The target was phloretin hydrolase, an enzyme that cleaves the plant compound phloretin. The site on it consisted of neighbouring strands, their adjoining loops and part of a helix, and the binder was a 77-residue helical miniprotein. Every structure and binding outcome described here was computed, and none was measured.

Target sequence: MTNVKNEKSQGSKPESMDLVIDHELIGVTPEMIDWWWKNMVNSAYYKLWHPDDHVSIEWEVPPVREGNIGAIHIAEEKIGDSPVTKLHIKVVDPATSPIVATYSHVRATCMIDANGNPATWIVHEYESQPGGTRMRSTFRLPADSPKQFVDALRKHNKEEMGQFPKFLPGLYRQNN

Starting binder sequence: MTKREENIEMLLWFIRWVKDMPGVKDNPGLNRALDAIYRKLEELARRAGSPDRSIDDQVREAHRRLNDVMEEVRRAM

Modelled complex:
């Protein structure tokens, strides 16, 4: 094999990159966030989570089992200045995710492409801390994702998790 | 990389990404519409180093055309 070294050198570019965002969610408990994933079922709720970027949500495969694993929702949203698009997002078993989570609560999802294959992995992990909840969001993106998109996604995620302290405790109490 | 170049790169990437999505990948009409915008953006990318400010206007117009096409694309998704 005359080109094994060259093949490795030419193929050494990473296929993915991780975007990691840490959040401190004052006055929010992990139980409230667990409730949210089970109840984010209509566009009005979806817009509470990001009033500017979230347009609509619908379920292609509705949540039919505890933990929502296997559910697929279609999220209509924009990220930064990009056009509004639809994302098919599947809830997966965290144990099958390539992103390792260590906090006590985990929500694992991936985007799916036209062939049903995972394209982008998204894991939110969170746990109680004094005064609220600490959360880490990890997006495993293609390595060639443009800087402008990555920056916009970071801002979007900071904003959406930053909404939780504003609406979620009140909404949770009203429904529990 | 300049702001103009970043904007063009993001739009080119976005089109490639959308073309691989459910309902779009196998739709010839949507792909033709997206390809037309992609080719214009590639041409603008090649000229992105020019001081010609009309390039920024053309990028904005390509972006507007993409938003319009995405209205139809979203219906197919």
């Amino acid at each position: 094999m005359t080109n094994v070294k060259n093949e490795k050198s030419q193929g050494s570019k990473p296929e993915s990159m991780d975007l990691v965002i840490d959040h401190e969610l004052i006055g929010v408990t992990p139980e409230m966030i667990d409730w949210w994933w089970k109840n984010m079922v209509n566009s009005a709720y979806y817009k509470l989570w990001h009033p500017d970027d979230h347009v609509s949500i619908e379920w292609e495969v509705p949540p039919v089992r505890e933990g929502n694993i296997g559910a697929i929702h279609i999220a209509e949203e924009k990220i930064g200045d990009s056009p509004v698009t639809k994302l098919h997002i599947k809830v997966v078993d965290p144990a099958t995710s390539p992103i390792v989570a260590t906090y006590s609560h985990v929500r694992a999802t991936c985007m799916i492409d036209a062939n049903g294959n995972p394209a982008t992995w998204i894991v939110h992990e969170y746990e109680s801390q004094p005064g609220g909840t600490r959360m880490r969001s990890t997006f495993r993106l293609p390595a060639d994702s443009p800087k402008q998109f990555v920056d916009a996604l970071r801002k979007h995620n900071k904003e959406e998790m930053g909404q939780f302290p504003k609406f979620l405790p009140g909404l949770y109490r009203q429904n529990n | 990389m300049t702001k103009r170049e970043e904007n063009i790169e993001m739009l080119l990437w976005f089109i490639r990404w959308v073309k691989d999505m459910p309902g779009v990948k196998d739709n010839p009409g949507l792909n033709r519409a997206l390809d037309a915008i992609y080719r214009k953006l590639e041409e603008l990318a090649r000229r992105a180093g020019s001081p010609d400010r009309s390039i920024d206007d053309q990028v904005r117009e390509a972006h507007r055309r993409l938003n319009d096409v995405m209205e139809e694309v979203r219906r197919a998704m």

In the starting model, the binder's first helix and the following loop reached from target Gln148 and Phe149 to Ala114, while its third helix lay along target Asp81 to Lys86. Each mutant of the binder was made from, and compared with, the best design so far, called the baseline.

The first mutant combined Met10Phe, Asp20Asn, Met21Gln and Met77Gln. In the first helix, Met10 had rested against target Ser82 and Gln148, and Asp20 had sat near target Asp113 while forming a backbone hydrogen bond with Ala114. Loop residue Met21 had only grazed the target, and terminal Met77 had touched its Lys86. Computed binding went up, and all four changes entered the baseline. Phe10 additionally reached target Phe149, and Asn20 kept the backbone bond without placing like charges together. Aromatic packing and reduced repulsion were both plausible contributors, although neither was isolated.

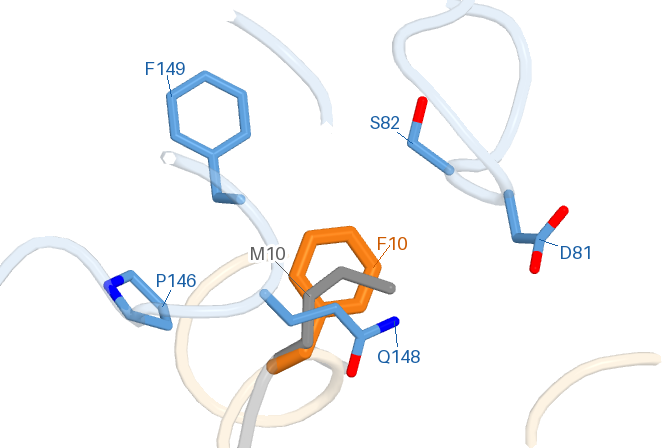
Met10Phe beside target Ser82, Gln148 and Phe149, with the old side chain gray, the new one orange and target residues blue. These views use one predicted model apiece and draw its polar contacts as dashes; only those that persist from model to model count as bonds in the text.

Asn67Asp altered a third-helix residue that lay against target Pro83. Computed binding held about level, and the baseline was kept. The aspartate only brushed Pro83, suggesting that this contact contributed little.

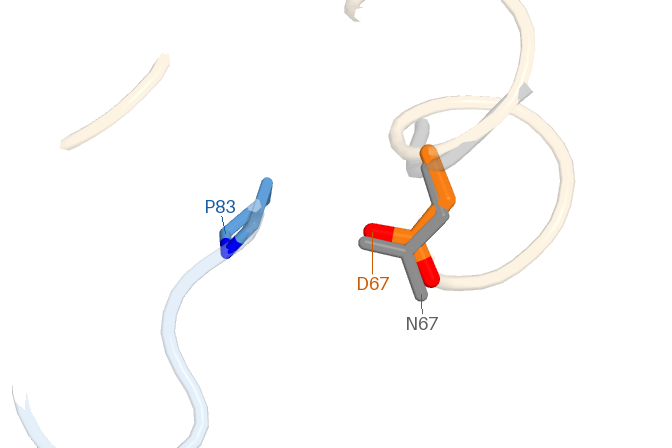
Asn67Asp beside target Pro83.

Pro22Asn, Asn67Phe, Arg74Asn and Gln77Thr came next. Loop residue Pro22 had nestled against target His88, Asp113 and Ala114, while Asn67 and Gln77 had met target Pro83 and Lys86, respectively. Arg74, in the third helix, had formed a salt bridge with target Glu76 and lain along Val84 to Lys86. Computed binding went down. Asn74 preserved hydrogen bonds to target Val84 and Lys86 but lost the salt bridge, and the other new residues made only glancing contact. A short, neutral amide probably could not replace arginine, though the blame may have been shared.

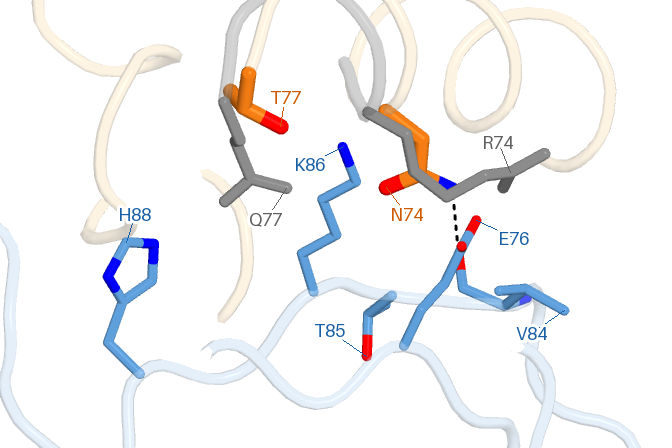
Arg74Asn and Gln77Thr with target Glu76, Val84, Thr85, Lys86 and His88.

Another mutant carried Glu6Lys, Asn7Pro, Asn20Gln and Asn67Phe. Glu6 and Asn7 had skimmed target Gln148, Asn20 had bonded to target Ala114, and Asn67 had touched target Pro83. The result was a steep fall in computed binding. The Ala114 bond disappeared, as did one from binder His63 to the backbone of target Asp81, although binder Gln77 gained hydrogen bonds. Proline, which lacks a backbone amide hydrogen, may have disturbed the first helix.

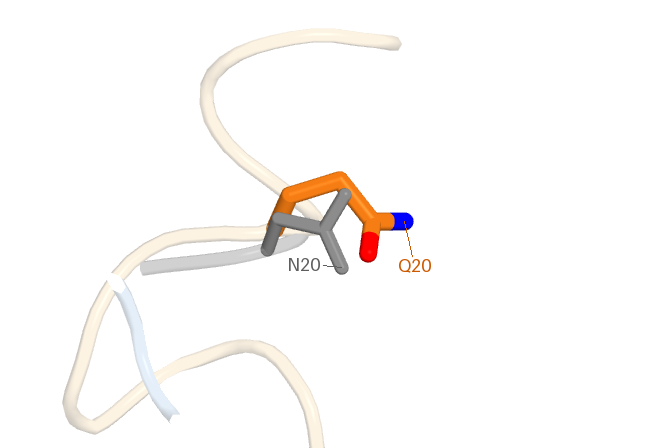
Asn20Gln, with no target residue near enough to be drawn.

Trp17Gln replaced a first-helix ring that had covered target Thr85 and Leu87. Computed binding was essentially unchanged, and the change was not retained. Gln17 found no stable partner, but binder Trp13 gained a hydrogen bond to target Asp144 and contact with Asp144 and Ser145, perhaps offsetting the loss.

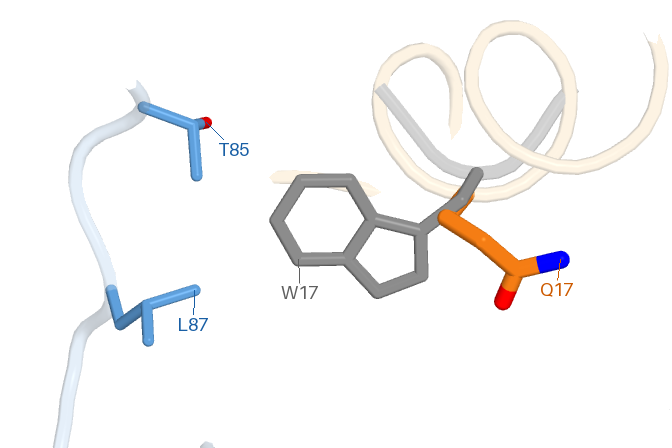
Trp17Gln beside target Thr85 and Leu87.

Asn7Ser, Phe14Tyr, Trp17Ser and Arg74Glu were made together. The original residues had, respectively, grazed target Gln148, pressed against Pro83, covered Thr85 and Leu87, and paired with Glu76. Computed binding went down sharply, and the binder could not be placed reliably. A glutamate facing target Glu76 would be expected to turn attraction into repulsion, but the other changes could also have mattered.

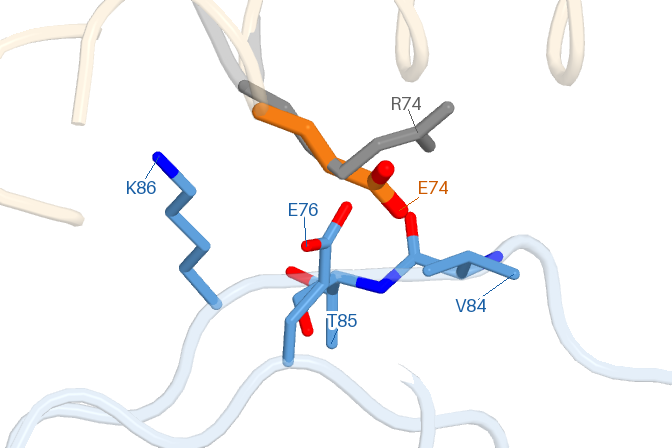
Arg74Glu, superimposed on the earlier design's pose, with target Glu76 and Val84 to Lys86.

The next mutant joined Pro22Asn, His63Ser and Arg74Gln, at residues that had engaged the target's Ala114 loop, Asp81 backbone and Glu76 side chain, respectively. There was a large drop in computed binding, with no dependable model of the complex. Removing a rigid proline, a hydrogen-bonding ring and a positive charge may have loosened several parts of the interface at once.

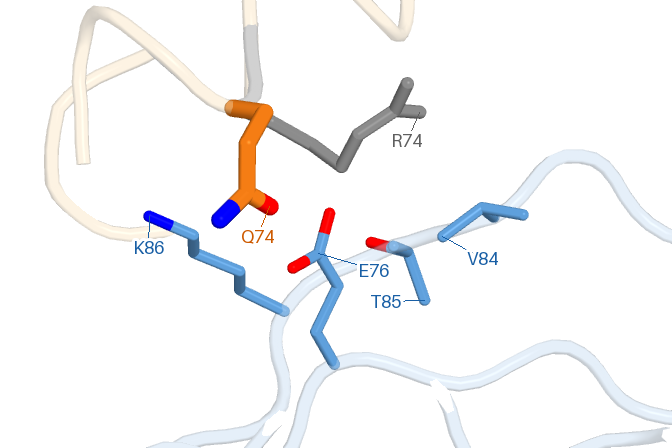
Arg74Gln, overlaid on the earlier design's pose, with target Glu76 and Val84 to Lys86.

Gln58Glu added a charge at a third-helix position that had no persistent contact with the target. Computed binding stayed much the same, and the baseline stood. Glu58 likewise remained out of contact, which probably explained the tolerance.

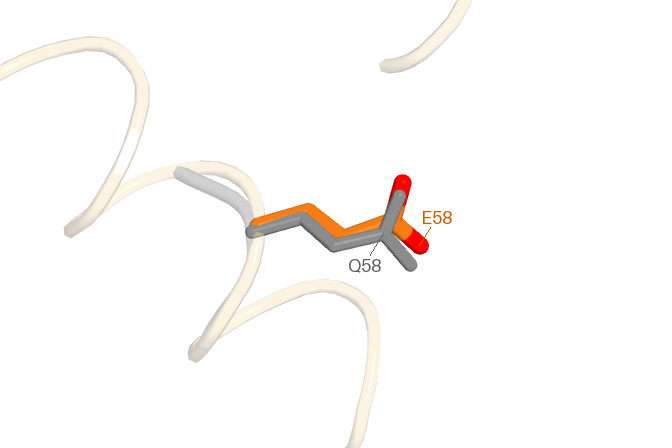
Gln58Glu, with no target residue within drawing range.

Phe14His exchanged the first-helix ring lying against target Pro83 for a smaller, more polar one. This change alone sent computed binding far down and left the binder's placement uncertain. Proline packs well against aromatic faces, and this patch appeared to need a more hydrophobic ring than histidine offered.

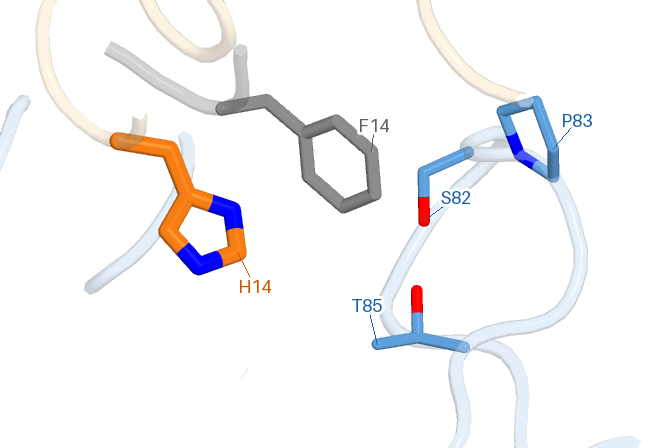
Phe14His beside target Ser82, Pro83 and Thr85.

Asn20Tyr, Asn67Tyr and Gln77Phe put aromatic rings in place of amide residues that had met target Ala114, Pro83 and Lys86, respectively. Computed binding fell heavily. No trustworthy arrangement of the complex emerged, so crowding by the larger side chains remained only a possible explanation.

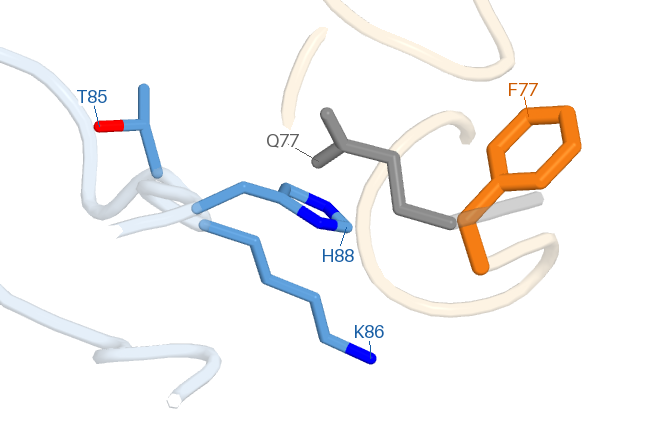
Gln77Phe with target Thr85, Lys86 and His88.

Phe10Leu was then combined with Asn20Met, Pro22Gln and Gln77Tyr. Phe10 had contacted target Ser82, Gln148 and Phe149, Asn20 and Pro22 had held the target's Ala114 loop, and Gln77 had touched its Lys86. Computed binding declined. Leu10 met target Asp81 and Gln148 but lost Ser82 and Phe149, while Gln22 retained only target Ala114. Met20 preserved the backbone bond, so poorer packing at binder positions 10 and 22 was a plausible cause.

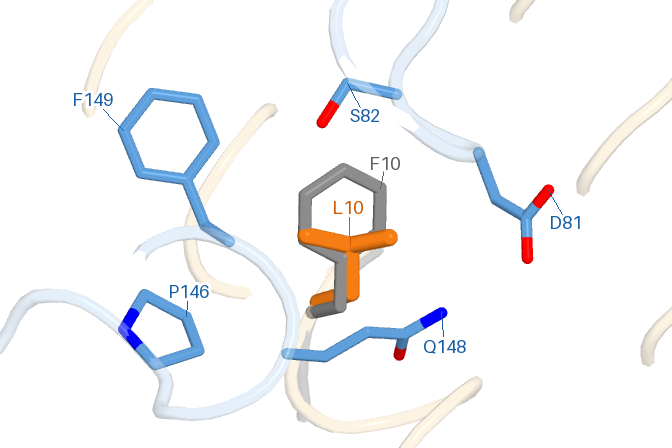
Phe10Leu among target Asp81, Ser82, Pro146, Gln148 and Phe149.

Glu9Arg reversed the charge of a first-helix residue that had leaned on target Pro146. It lowered computed binding. Arg9 only skimmed target Asp144, Pro146 and Lys147, suggesting a cost from lost packing and perhaps from repulsion by the lysine.

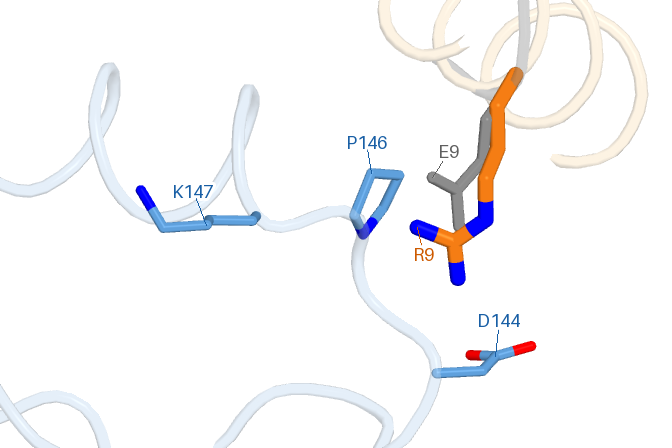
Glu9Arg near target Asp144, Pro146 and Lys147.

A further mutant carried Asn7Asp, Lys25Ala and Ile37Val. Asn7 had brushed target Gln148, loop residue Lys25 had rested on target Ala114, and Ile37, in the second helix, had made no lasting target contact. Computed binding rose, and this mutant became the baseline. Asp7 and Ala25 touched the target only lightly and Val37 stayed out of the interface, so the contacts did not explain the gain.

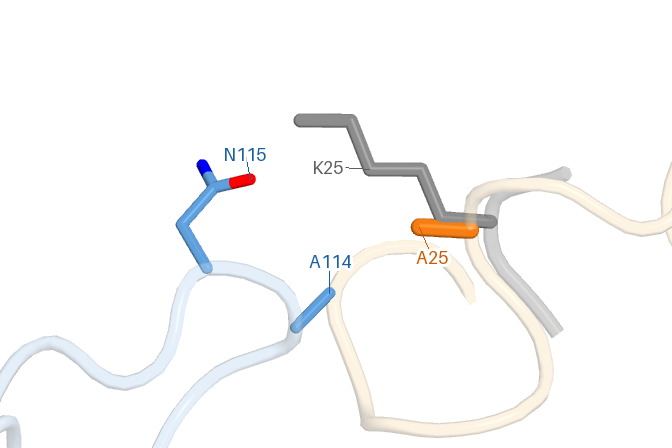
Lys25Ala beside target Ala114 and Asn115.

Trp17Gln was tried again on this baseline, where the tryptophan still covered target Thr85 and Leu87. Computed binding went up, and the change was carried forward. Gln17 merely grazed target Pro142, but binder Trp13 gained a hydrogen bond to target Asp144 and contact with Ser145, and binder Gln21 bonded to target Thr85. Removing the bulky ring may have let its neighbours settle. Since the same change had earlier been neutral, its benefit appeared to depend on the surrounding sequence.

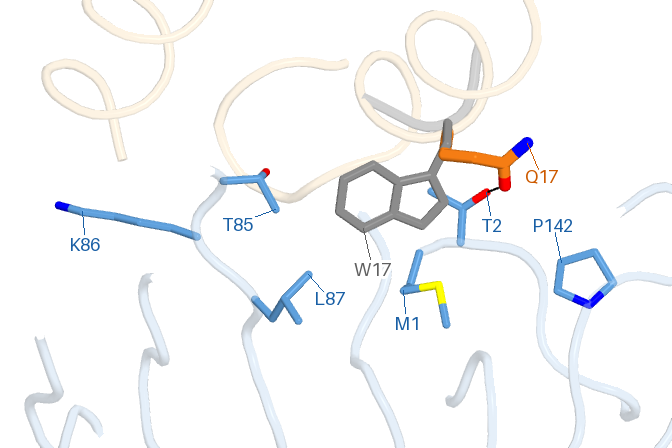
Trp17Gln with target Thr85, Lys86, Leu87 and Pro142.

Trp13Leu altered the first-helix residue that bonded to target Asp144 and spread across Ser145, Pro146 and Phe149. Computed binding dropped steeply, and the prediction gave no reliable placement. Leucine has neither the broad face nor the hydrogen-bond donor of an indole, and probably could not serve this loop in the same way.

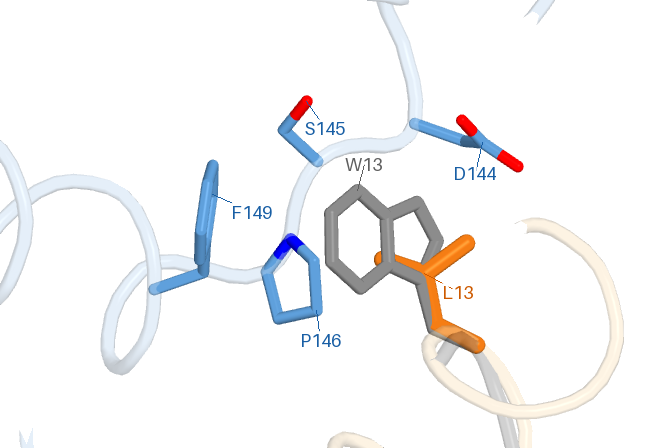
Trp13Leu, superimposed on the earlier design's pose, with target Asp144, Ser145, Pro146 and Phe149.

Glu6Gly, Asp7Gln, Asn20Ser and Leu66Met were introduced together. Glu6 and Asp7 had lightly touched target Gln148, Asn20 had bonded to target Ala114, and third-helix Leu66 had lain against target Pro83. Computed binding went down by a wide margin. Those contacts all survived, and although binder Phe14 lost contact with target Ser82, the interface offered little explanation. Glycine may have destabilized the first helix.

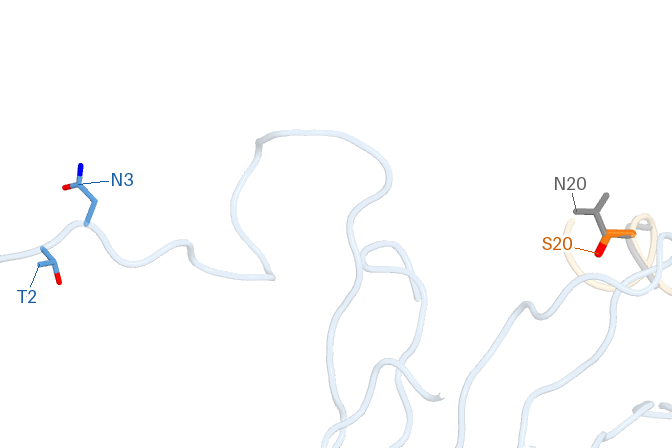
Asn20Ser near target Thr2 and Asn3.

The best design overall was the mutant in which Trp17Gln was tried for the second time. It carried Asn7Asp, Met10Phe, Trp17Gln, Asp20Asn, Met21Gln, Lys25Ala, Ile37Val and Met77Gln. Its computed binding was far above that of the starting binder, and its interface was predicted with confidence.

Final binder sequence: MTKREEDIEFLLWFIRQVKNQPGVADNPGLNRALDAVYRKLEELARRAGSPDRSIDDQVREAHRRLNDVMEEVRRAQ

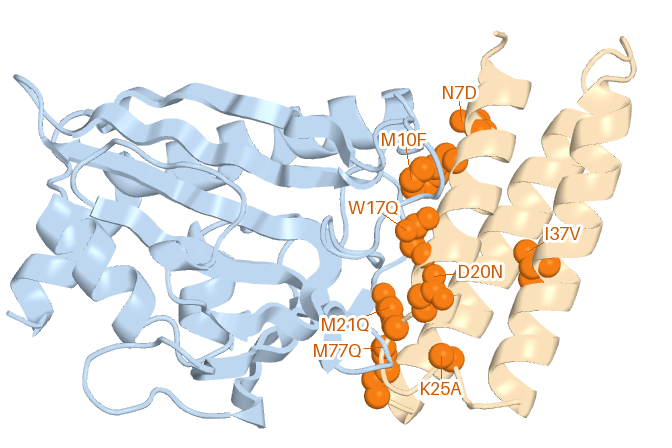
The final complex, with the target pale blue, the binder pale orange and side chains that differ from the start as orange spheres.

Taken together, the predictions favored an aromatic face on the binder's first helix: Trp13 against target Asp144 to Pro146 and Phe149, Phe14 against target Ser82 and Pro83, and Phe10 against target Gln148 and Phe149. Single changes supported Trp13 and Phe14, along with glutamate over arginine at position 9 and, in one background, glutamine over tryptophan at 17. Support came only from combined changes for Phe10, for a neutral Asn20 near target Asp113, for Pro22 against the same loop, and for the long, positive Arg74 reaching target Glu76. Hydrogen bonds from binder Gln21 and His63, and hydrophobic packing of Leu66 and Met70 on target Pro83, added to the modelled interface. The predictions disfavored a smaller aliphatic residue at 13 and a polar ring at 14 and, less certainly, loss of the charge at 74, added aromatic bulk across 20, 67 and 77, and proline or glycine early in the first helix.